# Fitting a helical minibinder to a methionine-rich surface

A binder for this site on a copper-binding protein from Betaproteobacteria faces mixed chemistry: flexible, hydrophobic methionines lie among charged side chains and exposed backbone groups. Covering the methionines can be favorable, but polar groups that lose their water need new partners.

Target: MKSLLSALAAASLVLAFPAHSAEELSEGTVRKIDAPAQRVMVQHGPIKNLGMGPMTMMFKAKDAAMLKTIKEGDKVRFRVEDIGGEYTITRIEAAK

Starting minibinder: QKLIKQLKQAIQSLVEIYDLLAKDGKNDDDDKKIIEETKDNIQKLIQKYISSGGDSKEIIKILEKIKKKVDNEDIKEVIDEFIKKLR

Co-folded model of the target and the binder:
Amino acid sequence: MKSLLSALAAASLVLAFPAHSAEELSEGTVRKIDAPAQRVMVQHGPIKNLGMGPMTMMFKAKDAAMLKTIKEGDKVRFRVEDIGGEYTITRIEAAK
Amino acid sequence: QKLIKQLKQAIQSLVEIYDLLAKDGKNDDDDKKIIEETKDNIQKLIQKYISSGGDSKEIIKILEKIKKKVDNEDIKEVIDEFIKKLR
Repeated sequence: MKSLLSALAAASLVLAFPAHSAEELSEGTVRKIDAPAQRVMVQHGPIKNLGMGPMTMMFKAKDAAMLKTIKEGDKVRFRVEDIGGEYTITRIEAAK
Repeated sequence: QKLIKQLKQAIQSLVEIYDLLAKDGKNDDDDKKIIEETKDNIQKLIQKYISSGGDSKEIIKILEKIKKKVDNEDIKEVIDEFIKKLR
């Protein structure tokens, strides 16, 4: 009697979740850009790392250069962190 | 807590959009939709806070503090409308 099933199941489970978890990105659409304030308004879906539901909200951009990579109407993937008590975009990229 | 922080951010987003619109002099349909969406966010967050056992007087305090810091009369009227609904 061969126990091949137990060996295969164990190997499969070990590889399912690597330790280097990628940044969780949220999705949204750029509605307004306030370049002098270094802020962008995003109509977004859930933001799980902040416990935030779908909303349209203004966020600070960590780097002014981020605002040069987007325009109003763009669909984006982005990361928001609570930095010094302010919700701040630390990564933003076009969805296409 | 997180709901109060989200509420403060939503109110500040509304203030900022009114300031942007005053600078542009524009008032197109998309701008009106953004204002409606931002007001709706605030209403939903208020309802969520109250439904979780929060005190509406705390929300009024937040709204009055923000109102003191803004110069735009249109947003002051919107803030007053929120306060009136909470009393």

All structures and changes in binding described here are computed, not measured. Target residues are labelled as such; all others belong to the binder.

## Step 1: p.Leu20Phe

Leu20, in helix 1, rests against target Asp34. Phenylalanine makes a better predicted binder and is kept. Its ring spans target Lys32, Ile33, Asp34 and Met58, probably covering surface that leucine leaves open.

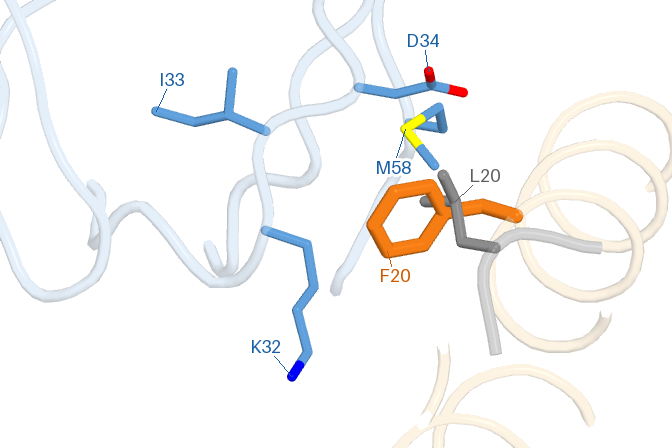
p.Leu20Phe, with the old side chain gray, the new one orange, and target Lys32, Ile33, Asp34 and Met58 blue. Each close-up shows one of several predicted models, with close polar atoms joined by dashes; a bond that most other predictions lack is treated as absent in the text.

## Step 2: p.Lys5Met/p.Phe20Leu/p.Glu37Gly

Lys5 and Glu37 form salt bridges with target Asp82 and Arg31, respectively, while Phe20 covers its patch. The variant is a poorer predicted binder. Met5 meets target Gly85 and Tyr87, but both bridges vanish and Leu20 covers less. Any of these losses could contribute.

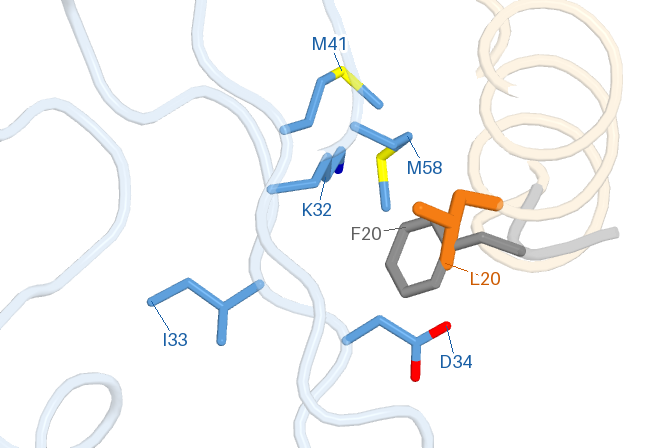
p.Phe20Leu beside target Lys32, Asp34 and Met58.

## Step 3: p.Ser13Phe/p.Ile17Phe/p.Ile34Leu

Ser13 hydrogen-bonds to the backbone of target Met58, and both isoleucines touch target Met41. The result is a far poorer predicted binder. It cannot be placed reliably on the target, so crowding by the new rings is only a guess.

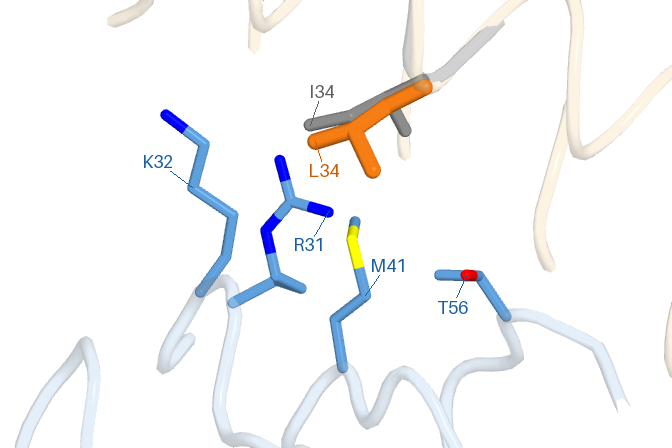
p.Ile34Leu near target Arg31, Lys32 and Met41.

## Step 4: p.Gln6Leu/p.Ser13Gln/p.Ile17Phe

Gln6 hydrogen-bonds to the target backbone at Leu50 and Gly51; Ser13 and Ile17 both meet target Met58. This is a far poorer predicted binder, again without a reliable placement. As in step 3, positions 13 and 17 grow, suggesting limited room at one or both.

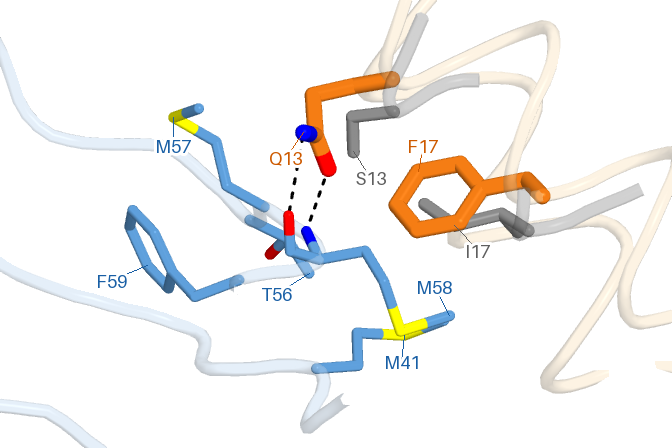
p.Ser13Gln/p.Ile17Phe near target Met41, Met57 and Met58.

## Step 5: p.Gln9Arg/p.Glu16Asp/p.Phe20Ser

Gln9 bonds to the target backbone at Gly85 and Tyr87, Glu16 pairs with target Arg39, and Phe20 lies across the target's strands. A far poorer predicted binder results. Arg9 gains a salt bridge to target Asp82 and Asp16 keeps the existing one, but Ser20 hardly reaches the surface. Losing the ring plausibly outweighs the added charge pair.

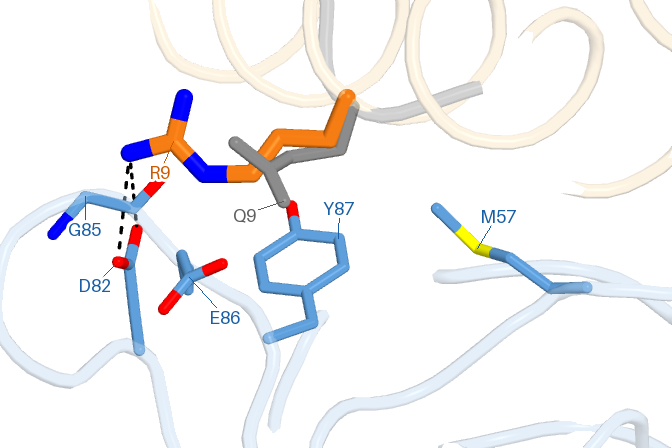
p.Gln9Arg near target Asp82, Gly85 and Tyr87.

## Step 6: p.Lys2Arg/p.Gln9Asn/p.Glu16Asn

Lys2 grazes target Asn49 and Leu50, Gln9 bonds to target backbone, and Glu16 sits near both target Arg39 and Glu86. The combination is a better predicted binder and becomes the best design so far.

Asn9 preserves the backbone bonds with a shorter side chain, while Arg2 has no stable partner here. Asn16 gives up the salt bridge but escapes repulsion from target Glu86. Less flexibility or less repulsion may help, though neither is isolated.

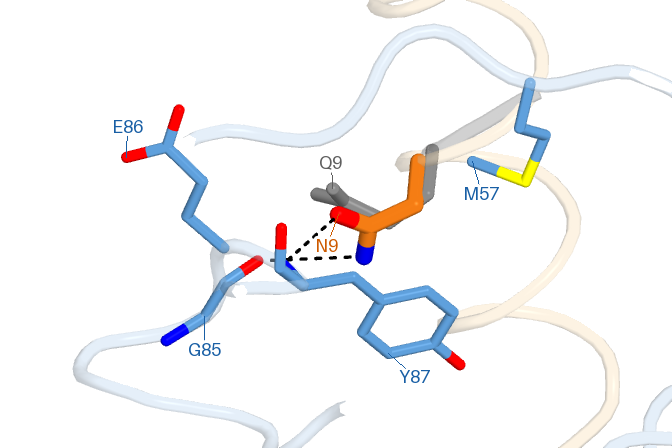
p.Gln9Asn beside target Gly85, Glu86 and Tyr87.

## Step 7: p.Ser13Val

Ser13 nestles against target Met57 and bonds to the backbone of target Met58. Valine alone gives a far poorer predicted binder. It touches target Met41, Thr56, Met57 and Met58, but lacks the hydroxyl, and Gln6 and Asn9 also lose backbone bonds. The position appears to need a small polar group more than hydrophobic bulk.

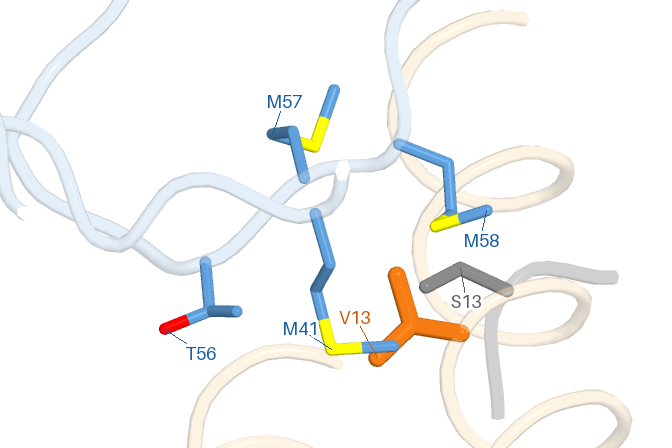
p.Ser13Val among target Met41, Thr56, Met57 and Met58, with the old binder laid onto the new pose.

## Step 8: p.Phe20Met/p.Lys23Leu/p.Asp31Asn

Phe20 and Lys23 both meet target Asp34, the lysine through a salt bridge; Asp31 brushes target Lys32. Together the substitutions make a poorer predicted binder. Met20 keeps the ring's partners and Asn31 stays marginal, but Leu23 loses contact. The missing bridge or the floppier methionine could be responsible.

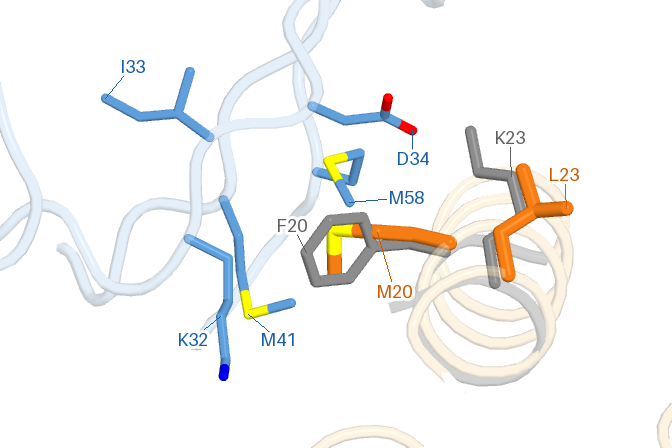
p.Phe20Met/p.Lys23Leu near target Lys32, Asp34 and Met58.

## Step 9: p.Lys5Leu

Lys5 pairs with target Asp82. With leucine, the design is a comparable predicted binder. Leu5 leans on target Gly85 and Tyr87, perhaps offsetting the lost salt bridge.

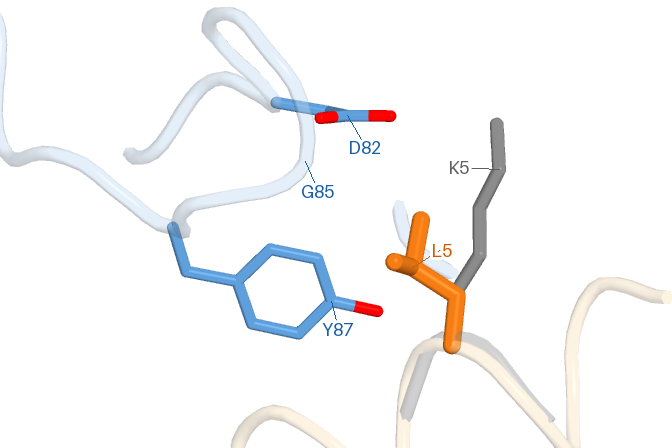
p.Lys5Leu beside target Asp82, Gly85 and Tyr87.

## Step 10: p.Ala10His

Ala10 lightly touches target Met55 and Met57. Histidine yields a poorer predicted binder. It presses against target Met57, and although Asn9 gains bonds, Lys5 loses its salt bridge and Gln6 loses contacts. The larger side chain probably shifts this end of helix 1.

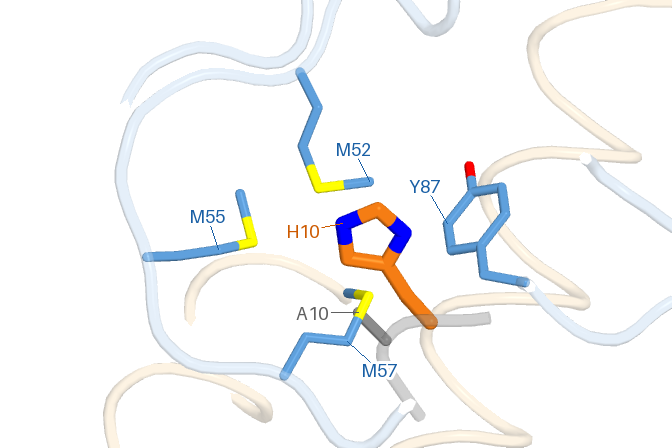
p.Ala10His near target Met52, Met55 and Met57.

## Step 11: p.Asn16Asp

Asn16 lies against target Arg39 and Met58. The aspartate version is a similar predicted binder. It adds a salt bridge to that arginine, whose benefit may be cancelled by the cost of stripping water from the charges.

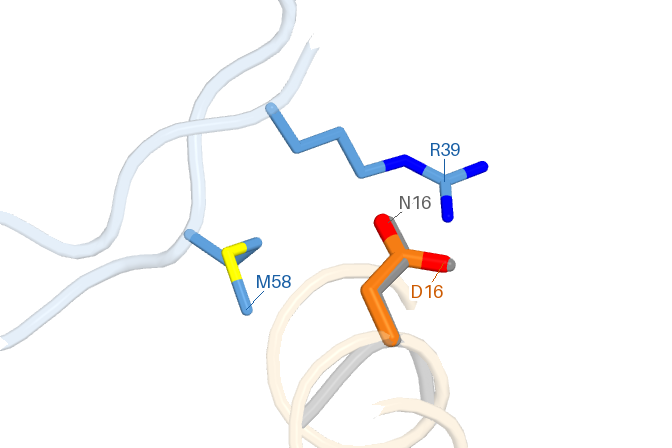
p.Asn16Asp beside target Arg39 and Met58.

## Step 12: p.Gln1Trp/p.Asn16Arg/p.Ile34Leu

Gln1 has no lasting contact, Asn16 adjoins target Arg39, and Ile34 touches target Arg31 and Met41. This set produces a far poorer predicted binder. Trp1 stays free, Leu34 trades target Arg31 for Thr56, and Asp30 loses its salt bridges. Arg16 pairs with target Glu86 but approaches target Arg39, so repulsion may contribute.

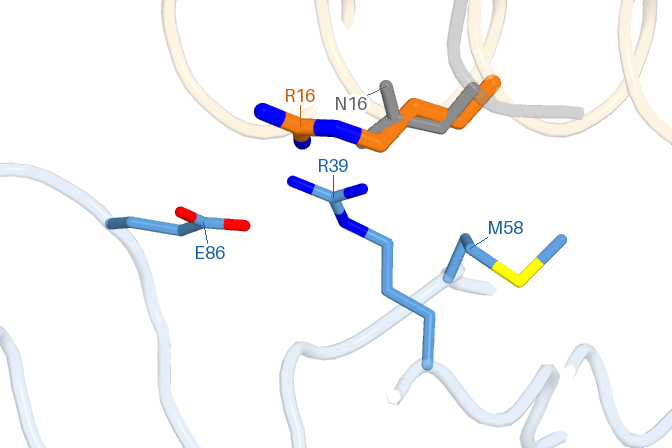
p.Asn16Arg near target Arg39, Met58 and Glu86.

## Step 13: p.Phe20Asn

Phe20 covers target Lys32, Asp34 and Met58. Asparagine leaves a far poorer predicted binder. It hydrogen-bonds to target Asp34 but no longer reaches target Lys32, supporting the idea that broad nonpolar coverage matters here.

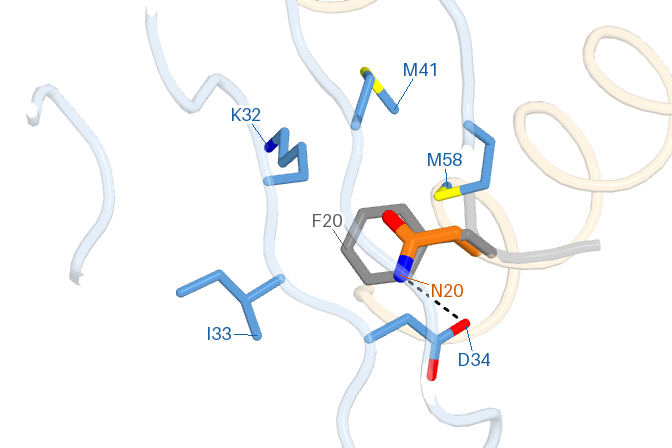
p.Phe20Asn beside target Lys32, Asp34 and Met58.

## Step 14: p.Gln1Ser/p.Gln6Ile/p.Asn41Lys

Gln1 is free, Gln6 bonds to target backbone and touches target Met52, and Asn41, in helix 2, rests on target Met55. The outcome is a better predicted binder, and all three substitutions carry forward.

Ser1 remains free. Ile6 gives up glutamine's side-chain bonds but offers target Met52 a nonpolar partner, while Lys41 adds a hydrogen bond to the backbone of target Pro54. Either could explain the gain.

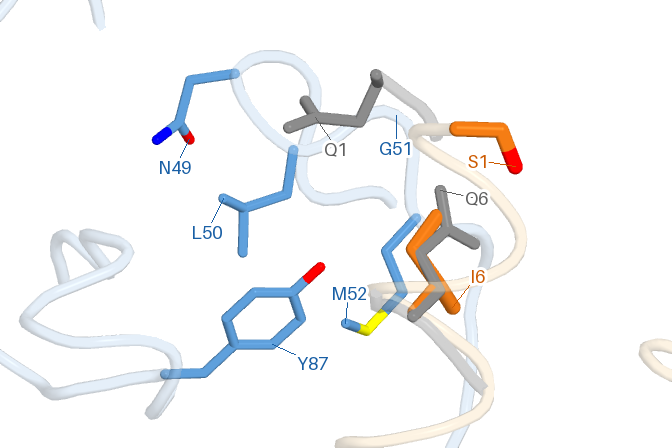
p.Gln1Ser/p.Gln6Ile with target Leu50, Gly51, Met52 and Tyr87.

## Step 15: p.Asp30His/p.Asp31Ile/p.Lys41Arg

Asp30 now lacks a steady partner, Asp31 pairs with target Lys32, and Lys41 bonds to target Pro54. As a predicted binder, the variant roughly matches the best design so far. His30 skims target Arg31 and Arg41 loses the backbone bond. Ile31 lies against target Lys32 and Met41, possibly compensating for the lost polar contacts.

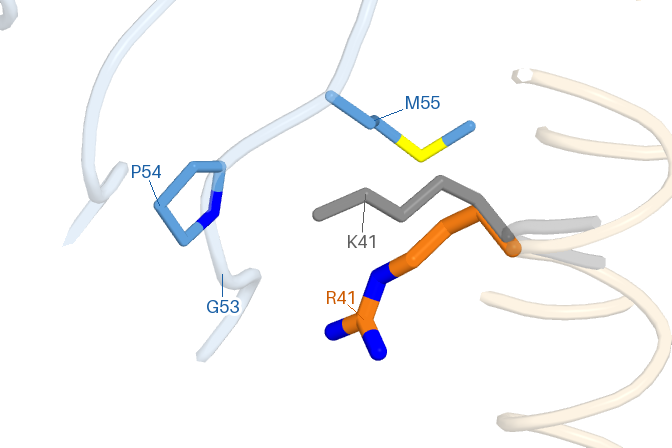
p.Lys41Arg near target Gly53, Pro54 and Met55.

## Step 16: p.Lys5Asn/p.Asp31Gln/p.Lys84Ser

Lys5 and Asp31 pair with target Asp82 and Lys32, respectively; Lys84, in helix 4, is outside the interface. The design remains about as good a predicted binder. Both bridges dwindle to glancing contacts and Ser84 stays free, suggesting that these charge pairs add little.

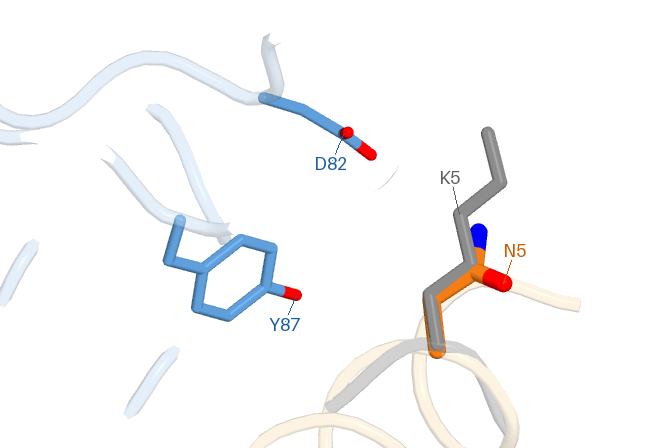
p.Lys5Asn beside target Asp82 and Tyr87.

## Step 17: p.Ile6Asp/p.Asp31Glu/p.Lys41Arg

Ile6, Asp31 and Lys41 engage target Met52, Lys32 and Pro54, respectively. Replacing them gives a far poorer predicted binder. Asp6 bonds to target Tyr87 but leaves the methionine, Glu31 loses the salt bridge, and Arg41 loses the backbone bond. Since step 15 tolerates those last two losses, a charge at position 6 is the likeliest cause.

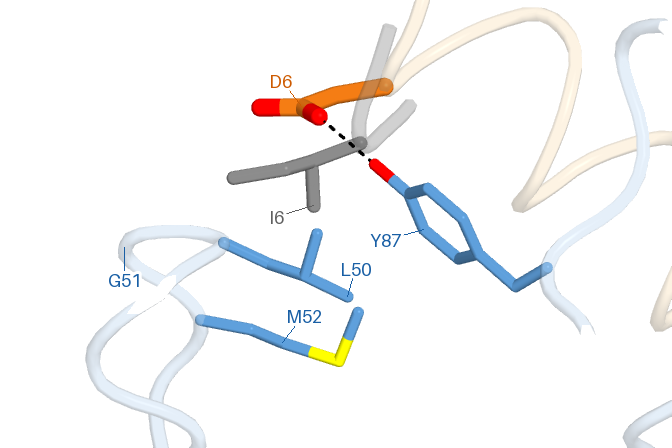
p.Ile6Asp near target Met52 and Tyr87.

## Step 18: p.Leu21Trp/p.Asp31Glu/p.Thr38Asp

Leu21 grazes target Lys32, Asp31 pairs with it, and Thr38 skims target Met55 and Thr56. An essentially equivalent predicted binder emerges. Trp21 reaches target Met41 and Asp38 meets target Met55, while Glu31 disengages. The contacts do not explain why the added packing brings no gain.

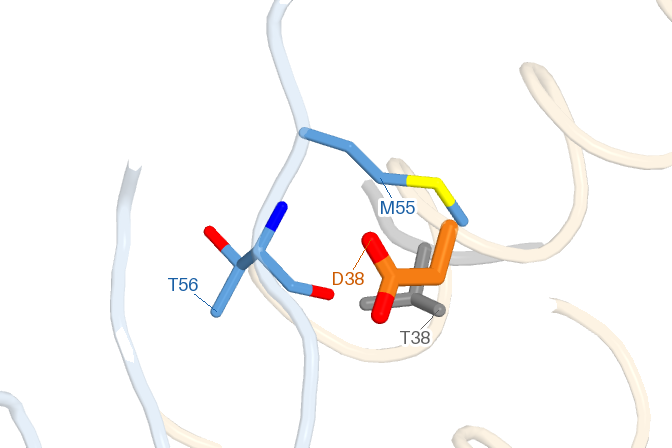
p.Thr38Asp beside target Met55 and Thr56.

## Step 19: p.Asn16Asp

In the design from step 14, Asn16 still touches target Arg39 and Met58. Aspartate again makes a comparable predicted binder. The salt bridge returns, apparently with little net value.

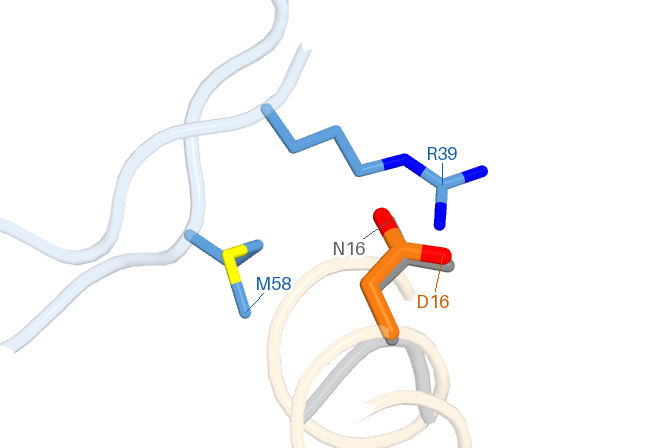
p.Asn16Asp near target Arg39 and Met58.

## The resulting design

The best design overall comes from step 14 and is a far better predicted binder than the start, with a confidently modelled interface. It carries p.Gln1Ser/p.Lys2Arg/p.Gln6Ile/p.Gln9Asn/p.Glu16Asn/p.Leu20Phe/p.Asn41Lys.

Final sequence: SRLIKILKNAIQSLVNIYDFLAKDGKNDDDDKKIIEETKDKIQKLIQKYISSGGDSKEIIKILEKIKKKVDNEDIKEVIDEFIKKLR

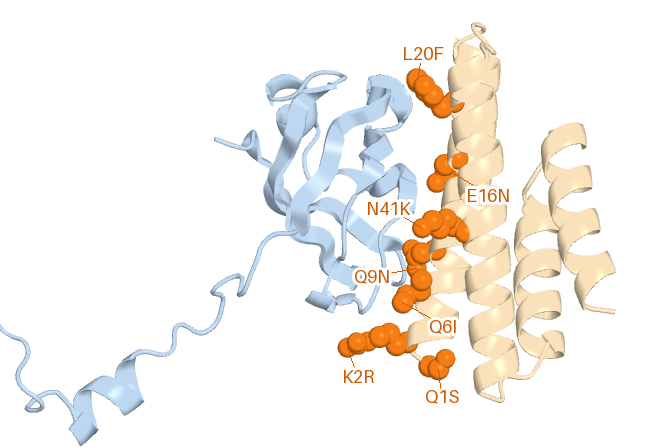
The final complex, with the target pale blue, the binder pale orange and the substituted side chains as orange spheres.

## What this target wants

The predictions favor an interface led by helix 1. The clearest preferences are an aromatic ring at position 20, over target Lys32, Asp34 and Met58, and a small hydrogen-bonding serine at 13. Alanine suits position 10 better than histidine.

Evidence from combined substitutions also favors a nonpolar residue at 6 against target Met52, a short amide at 9, and a lysine at 41 that reaches target backbone. Position 16 accepts asparagine or aspartate. Ile17 and Ile34 are prudent to keep against target Met41, though neither is varied alone.

The predictions disfavor bulk around positions 13 and 17, small polar residues at 20, and probably negative charge at 6 or positive charge at 16. Salt bridges from positions 5, 16 and 31 add little to computed binding, which seems to depend more on close fit, backbone hydrogen bonds and well-placed nonpolar surface.